# Side-chain replacements in a nanobody designed against a SnoaL-like protein

The target was a SnoaL-like domain-containing protein from Tulasnella sp. JGI-2019a. Its site combined helices and loops bearing both hydrophobic and charged side chains.

Target sequence: MAQSLATQEIASLKSNLVTLEDVRGLAKDMENGNMKRVFEECIDENVEWTFSPPADGTLGKTHPLAGVYTSRDQVLNEALAPFHARFTERWLKFETMDIFFQPSQMNDPSEHHLTKATLQMKGSAVLKKNGQNWCTHSVYIMHFDNQTKKVVKIMAYHDTAAINQVFED

Starting binder, a 118-residue nanobody (VHH): QVQLQESGGGLVQAGGSLRLSCAASAALSSLYVMGWYRQAPGKERAAAAAATYSGVTYAADSVKGRFTISRDNAKNTVYLQMNSLKPEDTAVYYCAAEHILDPEENYWGQGTQVTVSS

Co-folded model of the target and the binder:
């Protein structure tokens, strides 16, 4: 009885883990422009979102988005909205190039609450300032909380020259 | 579902000032851009001034330097300070906002009349 209940509890925990299909669903919503669903249903309210490199005391800001944002509202209002205001489209048109999925490691107590995945995405849009097509490739390293199935940490890597081009006058 | 309520319109002499308010029923952080359109008699509705939550502002050329937009996030309210008013500023002023996540979700106030006498 006690061993059976413990085994059932472990099996139930594993069945609740974030899966590759969950990550594919997130990527699909991005591709379809369902960004309200992405942010409201998949991104934790207290997400830690880093646009690499984070600003530190020795390097300063290398591009306008660089830094660590400590909530969904902060990254939306302070980074993403100003960035997307430079394009004719409200959101980039996303294409999924690849997904790298790391299943949760149950033998590491510090990691069994998290599942990691990396999305390699192409984003494109038209610049308001000159009407030209713009494109970048980006890598989003994401940590999912297995209890909520929401993203709690994002480390975003972009072509910094491409980002700087968006903000040049 | 976000409701916008304007106030502060009225009659003012040319050269005078008015301050319009727009209170939102949701946190301003849920709105991408919030601002003011105006419609003069016999004219089409046109953008006057707007601001993002992060403080990036827009103003039409006809009002630059005279209209200033500001916000009070704790009160979920955006203000339009209108100075050096001219008779051609006479219009119904509408508060408008766009949802931060969905550009198809747009919200409008009922409008407030501003009349500038010569």
């Amino acid at each position: 009885m006690a061993q059976s209940l413990a085994t059932q509890e472990i099996a139930s925990l594993k069945s609740n883990l974030v899966t590759l299909e969950d990550v594919r669903g997130l990527a699909k919503d991005m591709e379809n422009g369902n960004m309200k669903r992405v942010f409201e249903e998949c991104i934790d309210e207290n997400v830690e979102w880093t646009f690499s490199p984070p600003a530190d005391g020795t390097l300063g800001k290398t591009h306008p988005l660089a830094g660590v944002y400590t909530s969904r509202d902060q990254v939306l209002n302070e980074a993403l909205a100003p960035f997307h205001a430079r394009f004719t489209e409200r959101w980039l048109k996303f294409e999924t190039m690849d997904i790298f999925f790391q299943p949760s490691q149950m033998n590491d107590p510090s990691e069994h609450h998290l599942t990691k995945a990396t999305l390699q995405m192409k984003g494109s849009a038209v610049l308001k300032k000159n009407g030209q097509n713009w494109c970048t490739h980006s890598v989003y390293i994401m940590h999912f909380d297995n209890q909520t199935k929401k993203v709690v940490k994002i480390m975003a890597y972009h072509d910094t020259a491409a980002i700087n081009q968006v903000f040049e006058d | 579902q976000v409701q916008l309520q304007e106030s502060g319109g009225g009659l003012v002499q040319a050269g005078g000032s008015l301050r319009l308010s727009c209170a939102a029923s949701a946190a301003l952080s849920s709105l991408y851009v919030m601002g003011w359109y105006r419609q003069a008699p016999g004219k089409e509705r046109a953008a006057a001034a707007a601001a993002t939550y992060s403080g990036v502002t827009y103003a039409a050329d006809s009002v630059k330097g005279r209209f200033t937009i500001s916000r009070d996030n704790a009160k979920n309210t955006v203000y339009l300070q209108m100075n050096s008013l001219k008779p051609e500023d006479t219009a119904v002023y509408y508060c408008a906002a766009e949802h931060i996540l969905d550009p198809e979700e747009n919200y409008w106030g009922q409008g407030t009349q501003v009349t500038v006498s010569s």

On the target, the helical part of the site included M35, K36, F39 and residues from D73 to R86, while the loops contributed R90, W91, K128, K129 and others. Numbering is sequential along each chain and follows no antibody scheme. Every structure and binding outcome described here was predicted by computation, and none was measured. Each step altered the current lead, meaning the best design up to that point.

## CDR2 and CDR3 along the target's L76 to R90 stretch

Step 1 made two replacements in the starting binder, Y58->F in CDR2 and N106->D in CDR3. Neither original residue had a steady contact with the target. Scoring of the pair placed it far above the starting design in predicted binding, and it became the current lead. F58 packed against target A85, R86 and K128, and D106 formed a salt bridge with target R90. The pose also shifted: binder S30, L31 and V33 picked up target N77, L76 and A85, respectively, while binder S29 and Y32 lost contacts. Nonpolar packing and charge pairing may both have helped, but this step could not separate them.

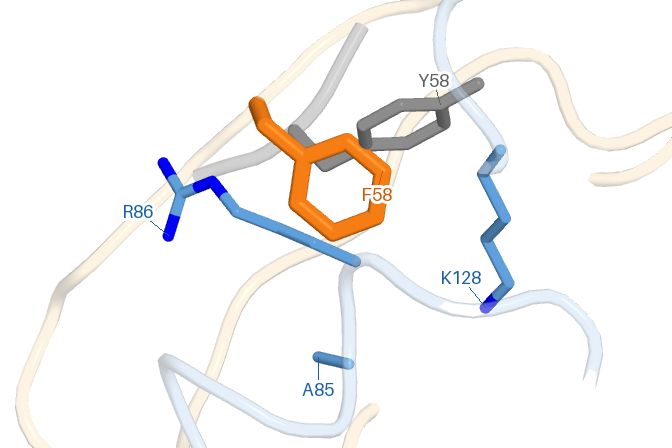
Y58->F beside target A85, R86 and K128, with the old binder laid onto the new pose, the old side chain gray, the new one orange and target residues blue. Each close-up shows one of several predicted models, with close polar atoms joined by dashes; the text goes by what most predictions agree on, which may be fewer bonds.

Step 2 introduced I100->R in CDR3, where isoleucine had rested against target L76 and A81. The predicted outcome for engagement of the target was a large loss, and I100 stayed. The variant could not be placed on the target with confidence. A long, charged side chain probably suited this small hydrophobic patch poorly.

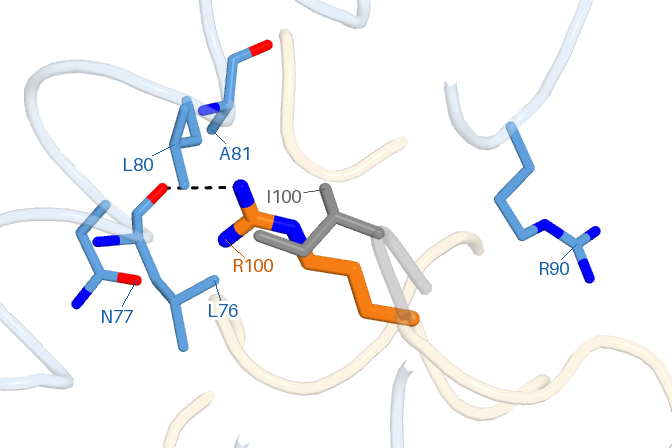
I100->R with target L76, N77, L80, A81 and R90.

Step 3 tested S54->R in CDR2, whose serine had hydrogen-bonded to the backbone of target N77. The variant was predicted to be a better binder than the current lead, and R54 was carried forward. The arginine lay against target N77 and E78 and formed a salt bridge with E78. Its length and positive charge likely let it use an acidic group that serine had left unengaged.

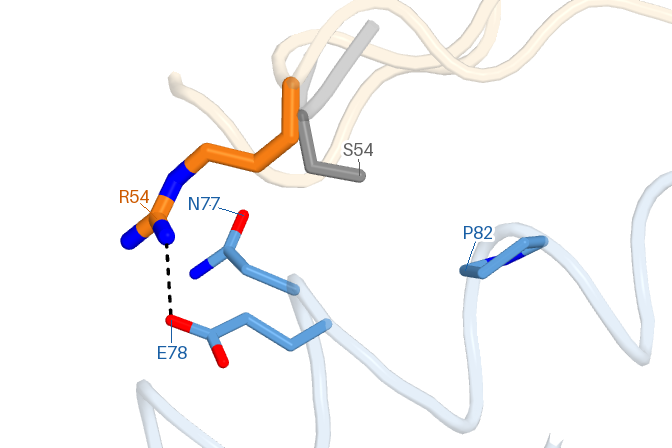
S54->R with target N77, E78 and P82.

Step 4 made the replacement D106->E, lengthening the CDR3 side chain paired with target R90. Computed scoring placed it far below the current lead, which kept D106. The glutamate made no steady contact. Binder I100 gained a backbone hydrogen bond to target R90, but binder L101 lost target M35 and binder D102 lost its salt bridge with target K36. Since the charge was unchanged, the position of the carboxylate appeared to matter.

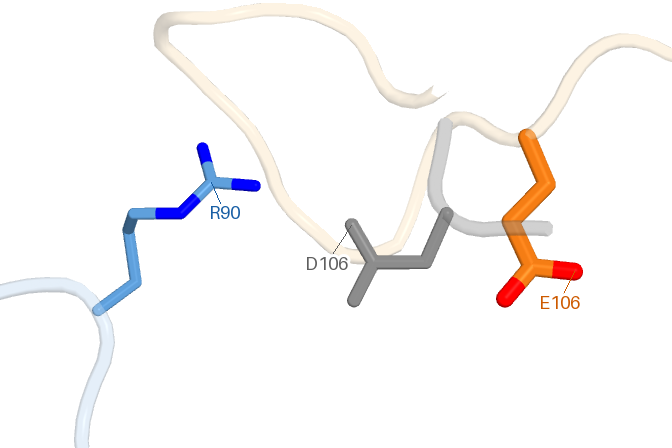
D106->E with target R90.

Step 5 introduced V56->N in CDR2, where valine had touched target P82. The modelled outcome for target engagement was an improvement, and N56 joined the current lead. Asparagine preserved the contact with P82 and added a hydrogen bond to target R86. Its amide probably helped by offering the arginine a polar partner with little added bulk.

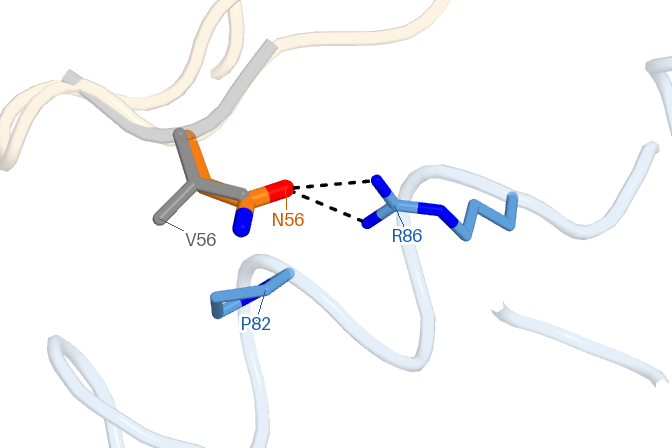
V56->N with target P82 and R86.

Step 6 tested F58->Y, restoring the original CDR2 residue where phenylalanine had met target A85, R86 and K128. The variant was expected to be a far poorer binder, so F58 remained. Tyrosine still touched R86 and K128 but no longer A85, and new contacts from binder R54 and I100 did not compensate. This reversal isolated the value of F58 in the current lead and suggested that the extra hydroxyl kept the ring from seating well.

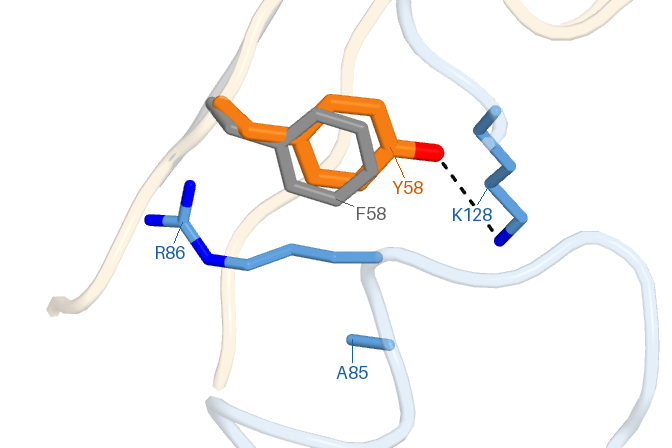
F58->Y with target A85, R86 and K128.

## CDR3 beside target R90

Step 7 made the replacement H99->N at a binder residue that had a backbone hydrogen bond to target R90. Scoring placed its predicted binding about level with the current lead, and H99 was retained. Asparagine made the same bond, and a contact through the backbone plausibly depended little on the side chain.

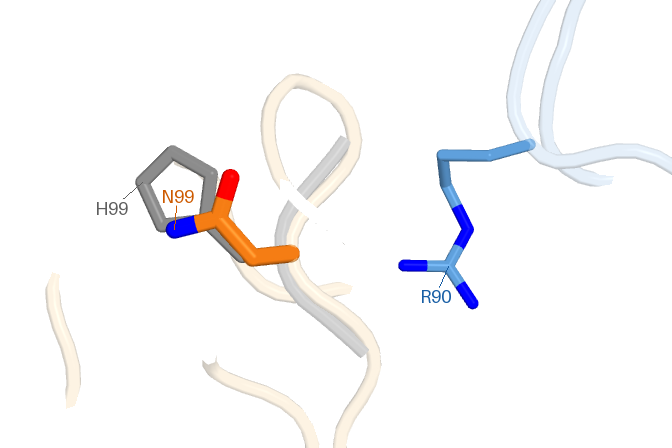
H99->N with target R90.

Step 8 introduced D106->M at the binder's aspartate that paired with target R90. The computed outcome was a large loss of engagement, and the replacement was dropped. No reliable pose emerged. Methionine is longer and uncharged, so this result, together with that for glutamate, suggested a need for both negative charge and short reach.

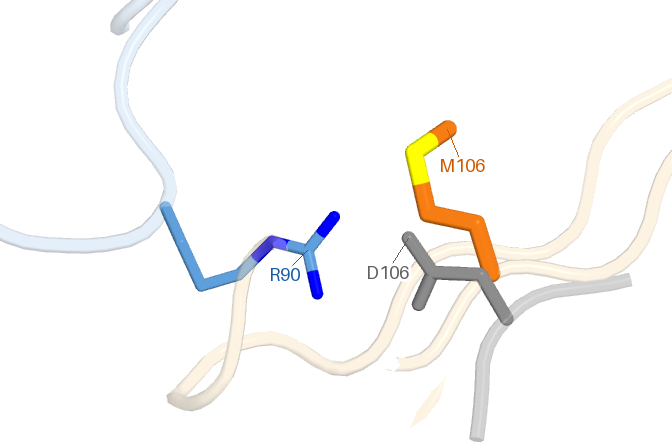
D106->M with target R90, the variant laid onto the earlier design's pose.

## CDR1 and CDR2 on the helical surface

Step 9 tested N56->R in CDR2, where asparagine had touched target P82 and hydrogen-bonded to target R86. The prediction was for a poorer binder than the current lead, which kept N56. Arginine maintained the P82 contact but not the hydrogen bond, and binder F58 exchanged target A85 for K129. Placing a positive charge near R86, in place of a hydrogen-bond acceptor, was probably unfavorable.

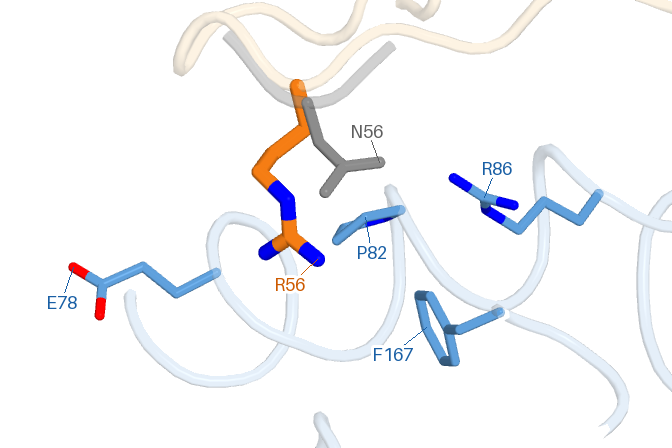
N56->R with target E78, P82, R86 and F167.

Step 10 combined S30->N in CDR1 with R54->L in CDR2. The serine had hydrogen-bonded to target N77, while the arginine lay against N77 and by then formed salt bridges with both target D73 and E78. Scoring put the pair far below the current lead in predicted binding, and neither was kept. The modelled placement was uncertain. Leucine cannot form those salt bridges, a plausible cause, although the larger side chain at position 30 could also have contributed.

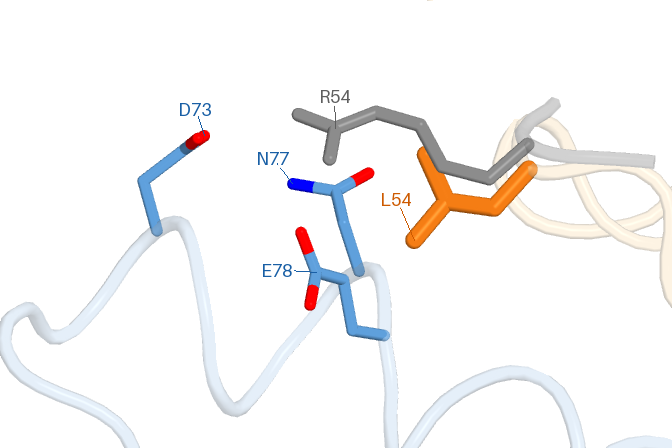
R54->L with target D73, N77 and E78, the variant laid onto the earlier design's pose.

## Charged and polar contacts of CDR2 and CDR3

Step 11 paired R54->Q with D106->Q. The binder's arginine had bridged to target D73 and E78, and its aspartate to target R90. The predicted outcome for engagement was a large loss, so both charged residues stayed. No dependable arrangement of the complex was found. Glutamine can hydrogen-bond but is neutral, so lost charge pairing was a likely reason, with the share of each replacement unknown.

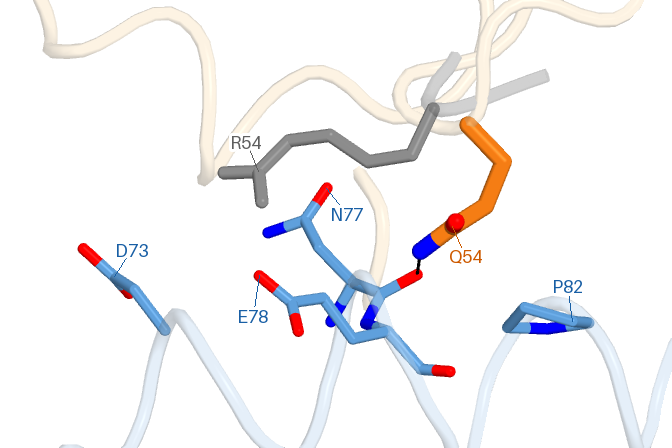
R54->Q with target D73, N77, E78 and P82.

Step 12 introduced N56->Y at the CDR2 residue that contacted target P82 and R86. The variant was expected to bind less well than the current lead and was set aside. Tyrosine packed against target P82, R86 and F167 and still hydrogen-bonded to R86, but neighboring binder T57 lost its backbone hydrogen bond to that arginine. As in step 9, a large side chain at position 56 may have disturbed its neighbors.

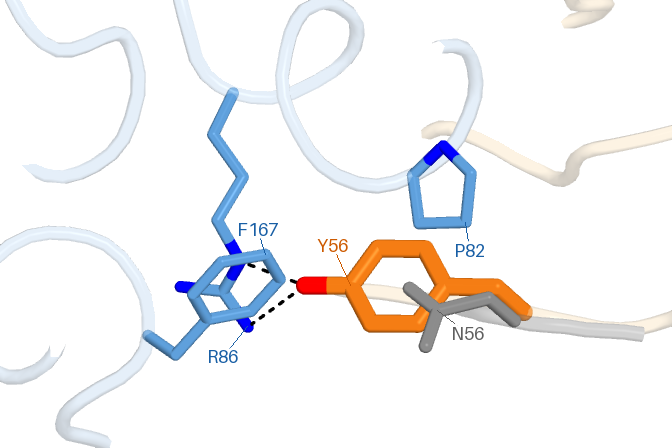
N56->Y with target P82, R86 and F167.

## Nonpolar contacts of CDR3 and CDR2

Step 13 made the replacement L101->R in CDR3, where leucine had nestled among target M35, K36, F39, L76 and W91. Computed scoring placed it far below the current lead, and L101 was kept. The variant had no trustworthy pose. A positive charge was probably costly in a mostly hydrophobic pocket bordered by a lysine.

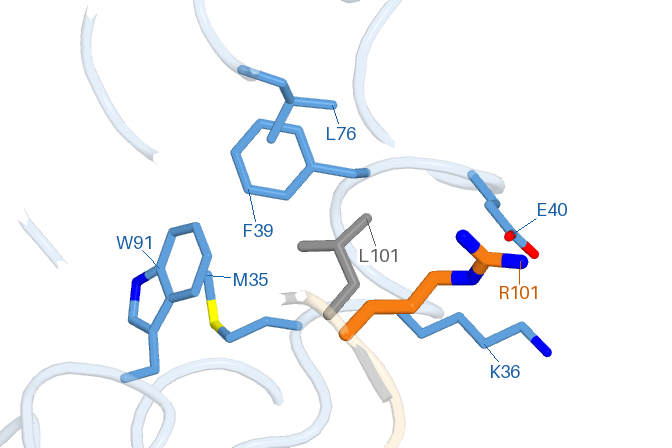
L101->R with target M35, K36, F39, E40, L76 and W91, the variant laid onto the earlier design's pose.

Step 14 tested T52->W in CDR2, whose threonine had sat against target A81 and P82. The modelled outcome was a large loss of engagement, and T52 remained. Tryptophan touched both residues and also target A85, but binder V33 lost its contact with A85, and framework Y37 lost its hydrogen bond to target K128. Hydrogen bonding by binder S30 and I100 changed too. The bulky ring likely made its extra contact at the expense of the surrounding fit.

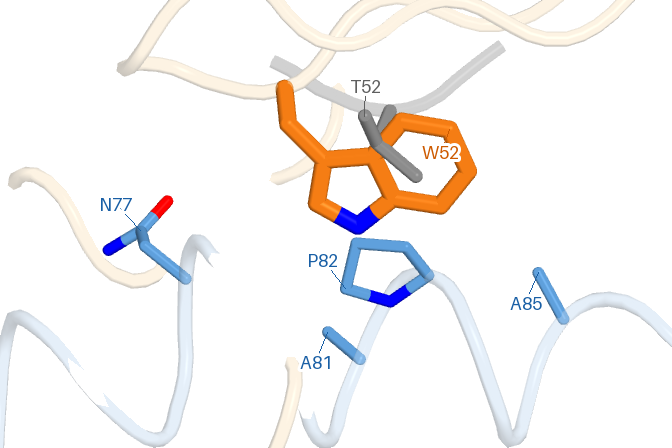
T52->W with target N77, A81, P82 and A85.

Step 15 introduced L101->G at the CDR3 leucine surrounded by target M35, K36, F39, L76 and W91. The variant was predicted to be a far poorer binder and was not adopted. Its position on the target could not be assigned confidently. Glycine has no side chain to fill the pocket, so the two replacements at this position together suggested a need for hydrophobic bulk.

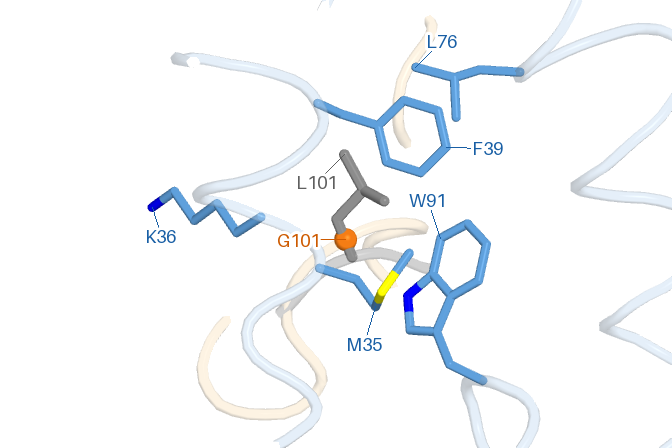
L101->G with target M35, K36, F39, L76 and W91.

## The interface as a whole

The best design was the one from step 5, carrying S54->R, V56->N, Y58->F and N106->D. It was predicted to bind far better than the starting design, and its interface was modelled with confidence.

Final sequence: QVQLQESGGGLVQAGGSLRLSCAASAALSSLYVMGWYRQAPGKERAAAAAATYRGNTFAADSVKGRFTISRDNAKNTVYLQMNSLKPEDTAVYYCAAEHILDPEEDYWGQGTQVTVSS

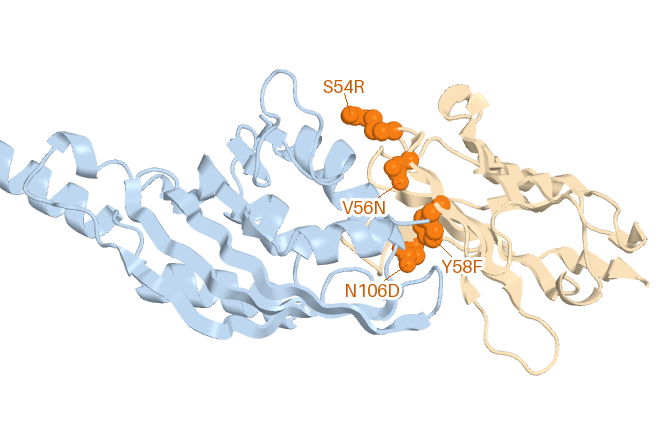
The whole final complex, with the target pale blue, the binder pale orange and the side chains that differ from the start as orange spheres.

In CDR3, the predictions favored hydrophobic side chains at two positions: I100 against target L76, A81 and W91, and L101 in the pocket around target M35, F39, L76 and W91. They also favored the short, acidic D106 opposite target R90, whereas position 99 accepted either histidine or asparagine. In CDR2, they favored a compact T52 against target A81 and P82, a positive R54 near target D73 and E78, a small polar N56 beside target R86, and the nonpolar ring of F58 over target A85, R86 and K128.

The predictions argued against arginine at binder position 100 or 101, glycine at 101, a longer or neutral side chain at 106, a ring hydroxyl at 58, and large side chains at 52 or 56, even when these touched more of the target.